# Nanobody variants against an SH3 domain-containing protein

The surface that this nanobody covered on its target, an SH3 domain-containing protein, combined aromatic side chains, mostly on strands, with loops rich in acidic and small polar residues. All structures and effects on binding described here were computed, not measured.

Target sequence: MSKYRVIKSSKTDSDNPIVLHKGDKVICIEESSVDGDWAGWIYCKSENNEGWVPKQILNRNDDIGTVLEDYDAREFDIEVDEIIIMNKILNGWIWGTKQYDPLTKGWAPLNHLEEV

Starting nanobody sequence: AVQLQASGGGFVQPGGSLRLSCAASGFTFSVYGFGWFRQAPGKEREFVSAIRYNDGRTYYADSVKGRFTISRDNSKNTVYLQMNSLRAEDTATYYCARFPGVFTSGIRDPSGYDVWGQGTQVTVSS

Predicted complex (target, then binder):
């Protein structure tokens, strides 16, 4: 799996991120800008939560979306020189684990990282 | 058309107060966060304050903490910055900006904001 080294620190304040499961139905409220660093996201409401999700994991019919795969919007803090083991990259963000704390998973901004 | 319109700037003496407004249109206001930034001549644009969409949590630069208060009114699609105890170093053009809020990282960083308003001038001088 690809490894990334943190070159710029990032702090999160995420304490109730949206969590979705494959097959969930959501109401799609807003689409992010079509270009720039924040392209490719849909603001959704589920029964118990709300937040921005990647449009790639939604099958939309009008304003109703069916979730195509499990999604957890959890972030983690990153510090310069930490190593992130990549699982996937979506829309400029990496979902991965820390090399020295492999039970910790989360999203981090790809533009704070360099591939090693 | 997505727009942010900042207003309420002006001339004020040290120790005075001003209230800035940022009127938003063309998008679903309630699902975005917002921030205020400022730029003095010859300086980089710097973070002043921000407010999140979901729980309304607020953030302040150390230099303004305790003197400035950010708020939002979703019924008016407007963000406010109440500036009290103004000092000469607060003189700057103030900009409001929209924070997409996909992740909480970057709320203090101008690169985390996708739409910017026109500035409003605040001048603090005796």
């Amino acid at each position: 799996m690809s490894k990334y080294r943190v070159i710029k620190s990032s702090k999160t304040d995420s304490d109730n991120p949206i969590v979705l499961h494959k097959g969930d139905k959501v109401i799609c409220i807003e689409e992010s800008s079509v270009d720039g660093d924040w392209a490719g996201w849909i603001y959704c409401k589920s029964e118990n939560n709300e937040g921005w999700v990647p449009k790639q994991i939604l099958n939309r019919n009008d304003d109703i979306g069916t979730v195509l795969e499990d999604y957890d919007a959890r972030e983690f803090d990153i510090e310069v020189d930490e190593i992130i083991i990549m699982n996937k990259i979506l829309n400029g963000w990496i979902w991965g684990t820390k090399q020295y704390d492999p039970l910790t998973k989360g999203w981090a901004p790809l533009n704070h990282l360099e591939e090693v | 058309a997505v727009q942010l319109q900042a207003s309420g700037g002006g001339f004020v003496q040290p120790g005075g107060s001003l209230r800035l407004s940022c009127a938003a249109s063309g998008f679903t206001f309630s699902v975005y966060g917002f921030g205020w930034f400022r730029q003095a001549p010859g300086k980089e644009r710097e973070f002043v304050s921000a407010i999140r969409y979901n729980d309304g949590r607020t953030y302040y630069a150390d230099s303004v903490k305790g003197r400035f208060t950010i708020s939002r009114d979703n019924s008016k699609n407007t963000v406010y910055l109440q500036m009290n105890s103004l000092r000469a170093e607060d003189t700057a053009t103030y900009y409001c900006a929209r924070f997409p809020g996909v992740f909480t990282s970057g709320i203090r960083d101008p690169s985390g904001y996708d739409v910017w308003g026109q500035g409003t001038q605040v001048t603090v001088s005796s």

Residues are numbered sequentially along each chain, not by an antibody scheme. Every swap was made in the binder, and each variant was compared with the baseline, the best design up to that point.

1. D to L at position 114 replaced a CDR3 aspartate that hydrogen-bonded to target S33. The variant was predicted to bind less tightly than the baseline and was dropped. The leucine only grazed target G36 and W38, which probably did not repay the lost hydrogen bond.

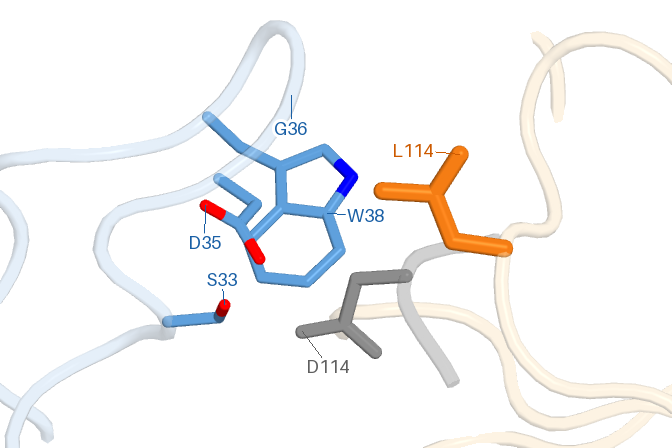
D to L at position 114, with the old side chain in gray, the new one in orange and target S33, G36 and W38 in blue. In every panel, a dashed line is a polar contact in that particular model; the text goes by what most predictions agree on, which may be fewer bonds.

2. G to L at position 106 added a side chain where CDR3 had made no lasting contact with the target. The variant was a better binder in the prediction and became the baseline. L106 lay against target W38, W93, P109 and H112, while binder S111 gained hydrogen bonds to target W38 and N111. The leucine likely covered a largely nonpolar patch that glycine had left open.

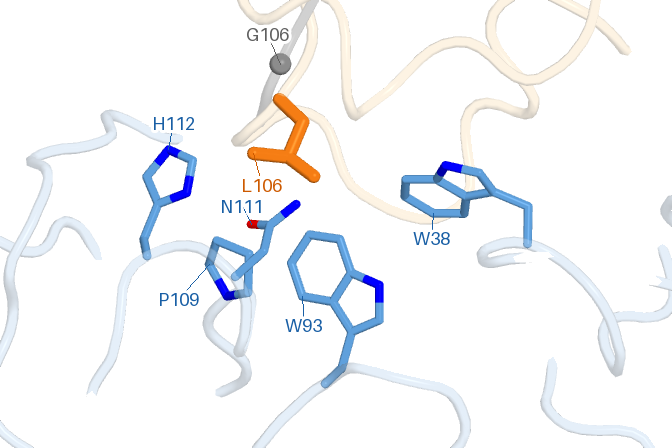
G to L at position 106, with target W38, W93, P109 and H112.

3. T to I at position 104 changed a CDR3 threonine that hydrogen-bonded to target T12, E75 and the backbone of D13 and S14. Predicted binding held about level, so the threonine stayed. Isoleucine kept the backbone bond to E75 and rested on T12 and S14, where nonpolar contact may have offset the missing hydroxyl.

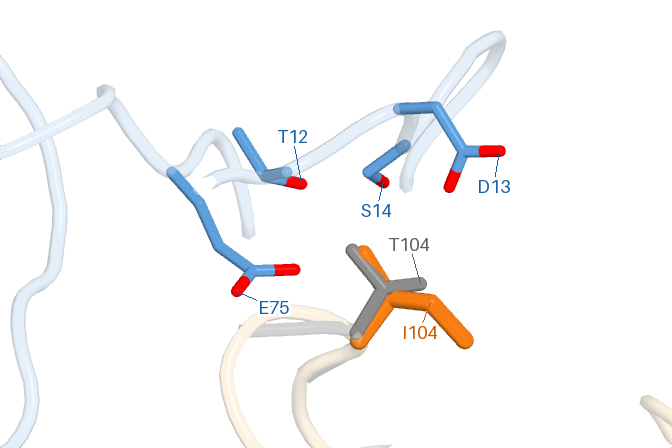
T to I at position 104, with target T12, D13, S14 and E75.

4. F to Y at position 103 added a hydroxyl to the CDR3 ring seated among target W41, A73, E75, W93 and W107. With this swap, computed affinity fell, and the baseline stood. Tyrosine kept those neighbors and hydrogen-bonded to target Y71, but binder V102 lost touch with target W38, and binder T104 lost its side-chain bond to E75. Accommodating the hydroxyl may have nudged the loop out of place.

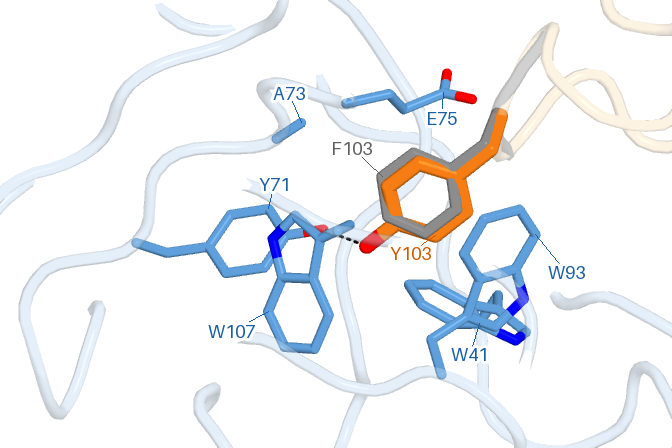
F to Y at position 103, with target W41, Y71, W93 and W107.

5. Y to L at position 53 was paired with F to V at position 103. The CDR2 tyrosine had leaned on target Y43, and the phenylalanine had filled the tryptophan-lined pocket. The modelled result was a loss of binding, and neither swap was kept. L53 still met Y43, but V103 reached only target W38 and W93. An underfilled pocket was the likely cause, although neither swap was tried alone.

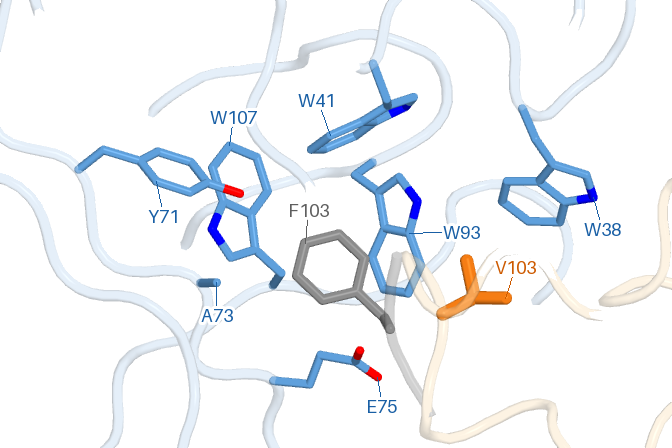
F to V at position 103, with target W38, W41, W93 and W107.

6. Y to T at position 32 came with Y to F at position 53. In CDR1, Y32 had hydrogen-bonded to target E30 and lain against E30 and W52, while binder Y53 had touched target Y43. Together the swaps lowered predicted affinity and were discarded. F53 kept its contact but T32 had no stable partner, which suggested, without isolating it, that position 32 was responsible.

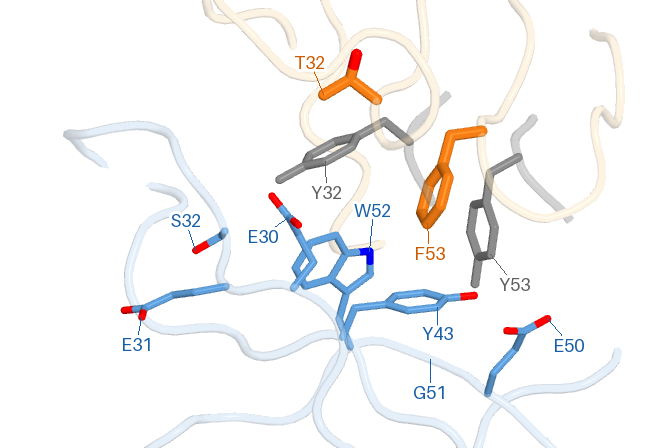
Y to T at position 32 and Y to F at position 53, with target E30, Y43 and W52.

7. Y to F at position 32 removed just the hydroxyl that bonded to target E30. The modelled complex was less tightly bound than the baseline, so tyrosine remained. The ring still sat against target E30 and W52, pointing to the hydrogen bond as the probable missing piece.

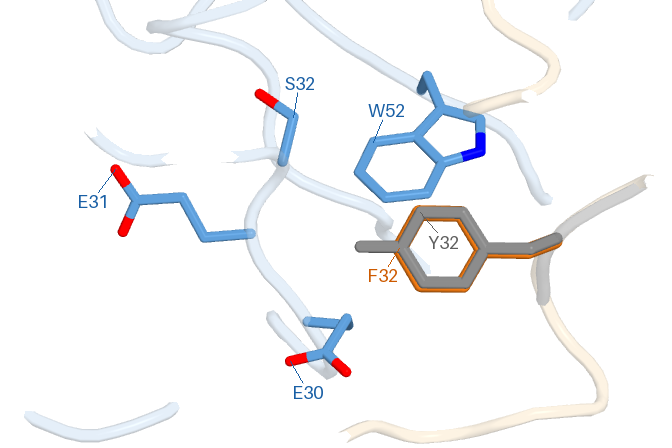
Y to F at position 32, with target E30 and W52.

8. Y to R at position 59 replaced a CDR2 tyrosine that touched and hydrogen-bonded to target D13. The variant was predicted to be about as good a binder as the baseline and was not adopted. Arginine formed a salt bridge with D13, perhaps adding little because binder R57 already paired with that charge.

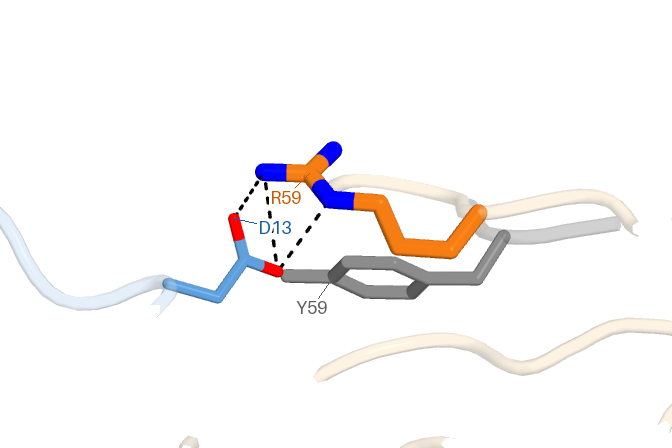
Y to R at position 59, with target D13.

9. D to G at position 55 removed a CDR2 carboxylate that lay near the like charge of target D15. Computed binding was essentially unchanged, and the aspartate stayed. Glycine made no persistent contact. Any repulsion may have been weak, with binder R52 and R57 both forming salt bridges to D15.

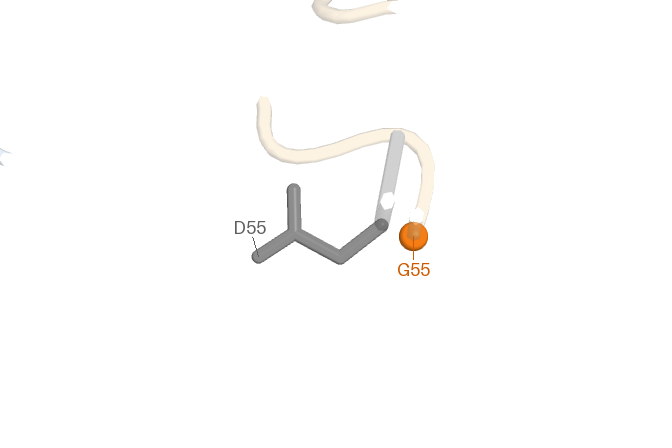
D to G at position 55, with no target residue near enough to be drawn.

10. P to Y at position 100 replaced a CDR3 proline that rested on target W38 and made a backbone hydrogen bond to target W52. With tyrosine, expected affinity stayed about where it was, and proline was retained. Y100 still met W38 and hydrogen-bonded to target W93 in place of W52, apparently an even trade.

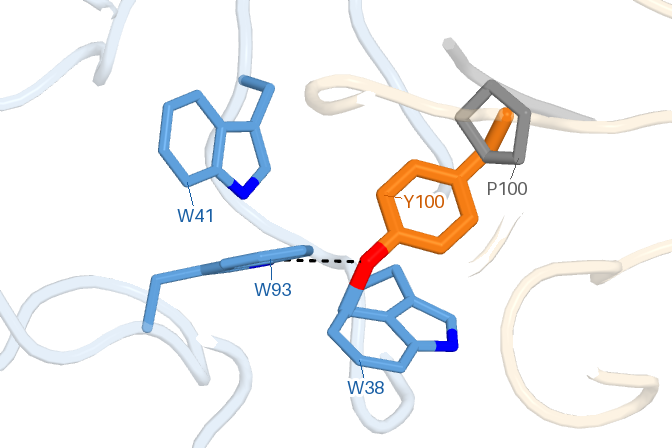
P to Y at position 100, with target W38, W41 and W93.

11. S to A at position 105 trimmed a CDR3 serine that bonded to target E75 through both backbone and side chain and touched target W93 and P109. The result was a predicted gain in binding, and this variant became the baseline. Alanine kept the backbone bond and the packing but added nothing, so the contacts did not explain the gain. Possibly the hydroxyl had cost more to strip of water than its bond returned.

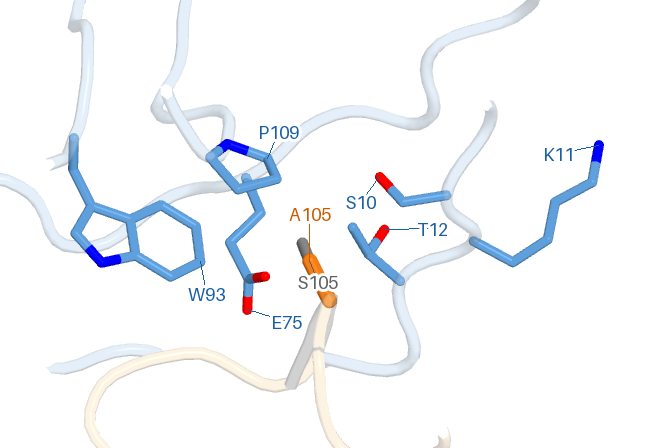
S to A at position 105, with target E75, W93 and P109.

12. T to N at position 28 changed a CDR1 threonine whose backbone and side chain both hydrogen-bonded to target E30. The swap left modelled affinity about the same and was not carried forward. Asparagine kept the backbone bond and lay against E30, suggesting that the side-chain bond was dispensable.

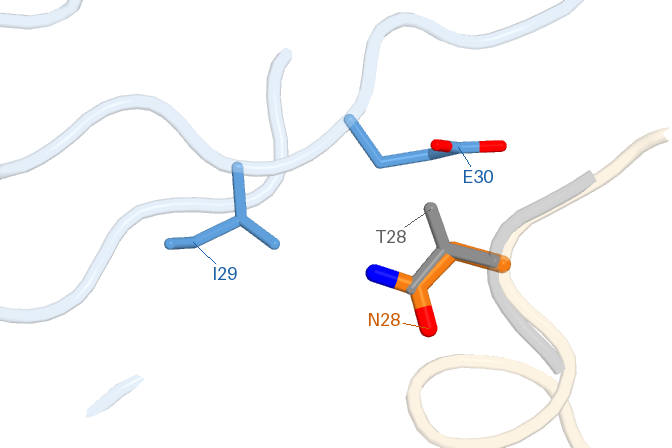
T to N at position 28, with target I29 and E30.

13. A to Q at position 105 lengthened the residue that touched target W93 and P109 and held E75 through its backbone. The variant was predicted to bind about as tightly as the baseline, which kept alanine. Glutamine retained the E75 bond, touched target S10, T12, E75 and W93, and hydrogen-bonded to the backbone of W107. The cost of burying a flexible polar group may have cancelled these additions.

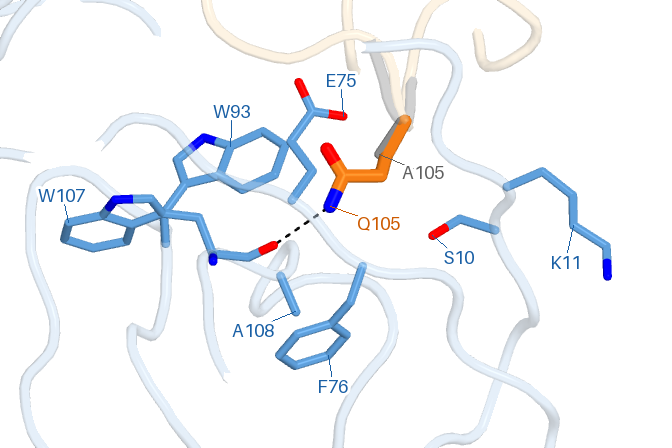
A to Q at position 105, with target S10, E75, W93 and W107.

14. T to I at position 28 made the side chain that had bonded to target E30 nonpolar. In the model, this variant was roughly as good a binder as the baseline, so threonine stayed. Isoleucine leaned on target I29 and E30 and preserved the backbone bond, which seemed to matter more here than the choice of side chain.

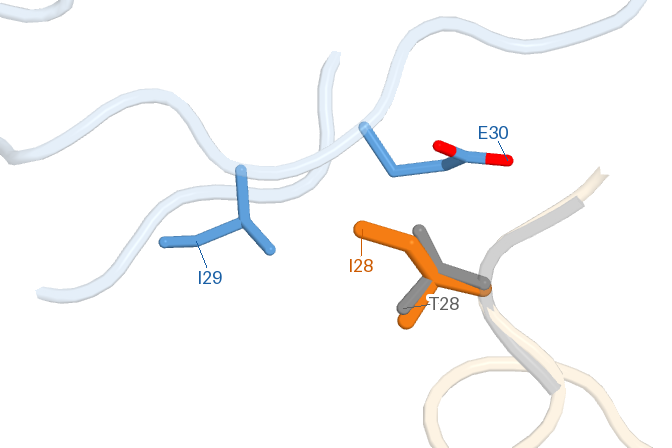
T to I at position 28, with target I29 and E30.

15. F to W at position 103 was combined with T to V at position 104, altering both the pocket ring and the threonine bonded to target D13 and E75. Predicted binding worsened greatly, and both swaps were dropped. W103 gained target W38 but lost A73, V104 lacked the side-chain hydrogen bonds, and binder A105 came away from target W93 and P109. Since isoleucine had been tolerated at 104, the bulky tryptophan was the likelier cause, though it was not tested alone.

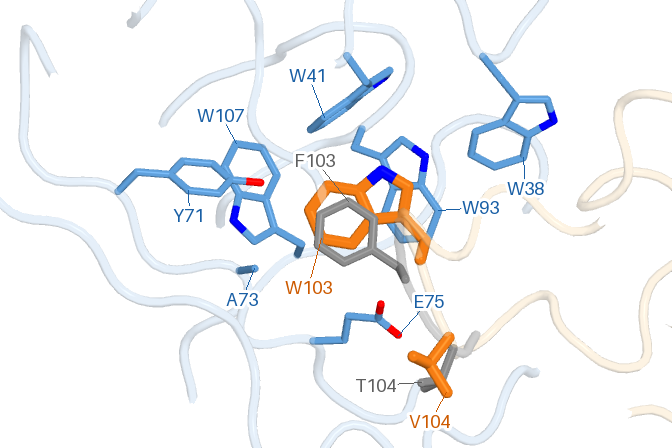
F to W at position 103 and T to V at position 104, with target W38, W41, A73, E75, W93 and W107.

16. F to R at position 99 accompanied A to L at position 105, both in CDR3. F99 had made no lasting target contact, while A105 had touched target W93 and P109 and bonded to E75. With the pair, computed affinity rose, and both swaps were kept. R99 likewise found no steady partner, whereas L105 spread over target S10, K11, T12, E75 and W93 and added a backbone hydrogen bond to S10. That packing offered a plausible explanation, but the effects of the two swaps could not be separated.

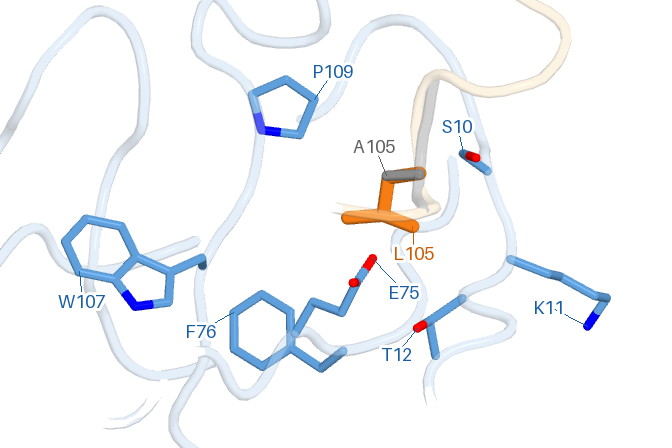
A to L at position 105, with target S10, K11, T12 and E75.

The best design overall was variant 16, predicted to bind far better than the start, with a confidently modelled interface. It carried F to R at position 99, S to L at position 105 (by way of alanine) and G to L at position 106.

Final sequence: AVQLQASGGGFVQPGGSLRLSCAASGFTFSVYGFGWFRQAPGKEREFVSAIRYNDGRTYYADSVKGRFTISRDNSKNTVYLQMNSLRAEDTATYYCARRPGVFTLLIRDPSGYDVWGQGTQVTVSS

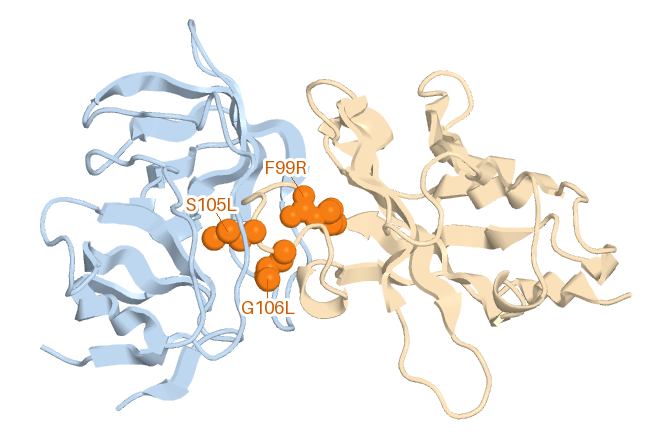
The final complex, with the target in pale blue, the binder in pale orange and the side chains that differ from the start as orange spheres.

Against this target, the predictions favored a CDR3 that covered the tryptophan-rich surface with nonpolar side chains: phenylalanine at 103, leucine at 106, and alanine or leucine at 105, the latter seen only alongside arginine at 99. They also favored polar anchors, with binder Y32 bonded to target E30 and binder D114 to target S33. The binder's R52 and R57 paired with the acidic loop and its V102 sat among tryptophans, but these were never varied. Positions 28, 55, 59, 100 and 104 tolerated the single swaps tried, without benefit. The changes to avoid were removing the hydroxyl at 32, putting leucine at 114, and making residue 103 more polar or, judging from paired swaps, smaller or larger.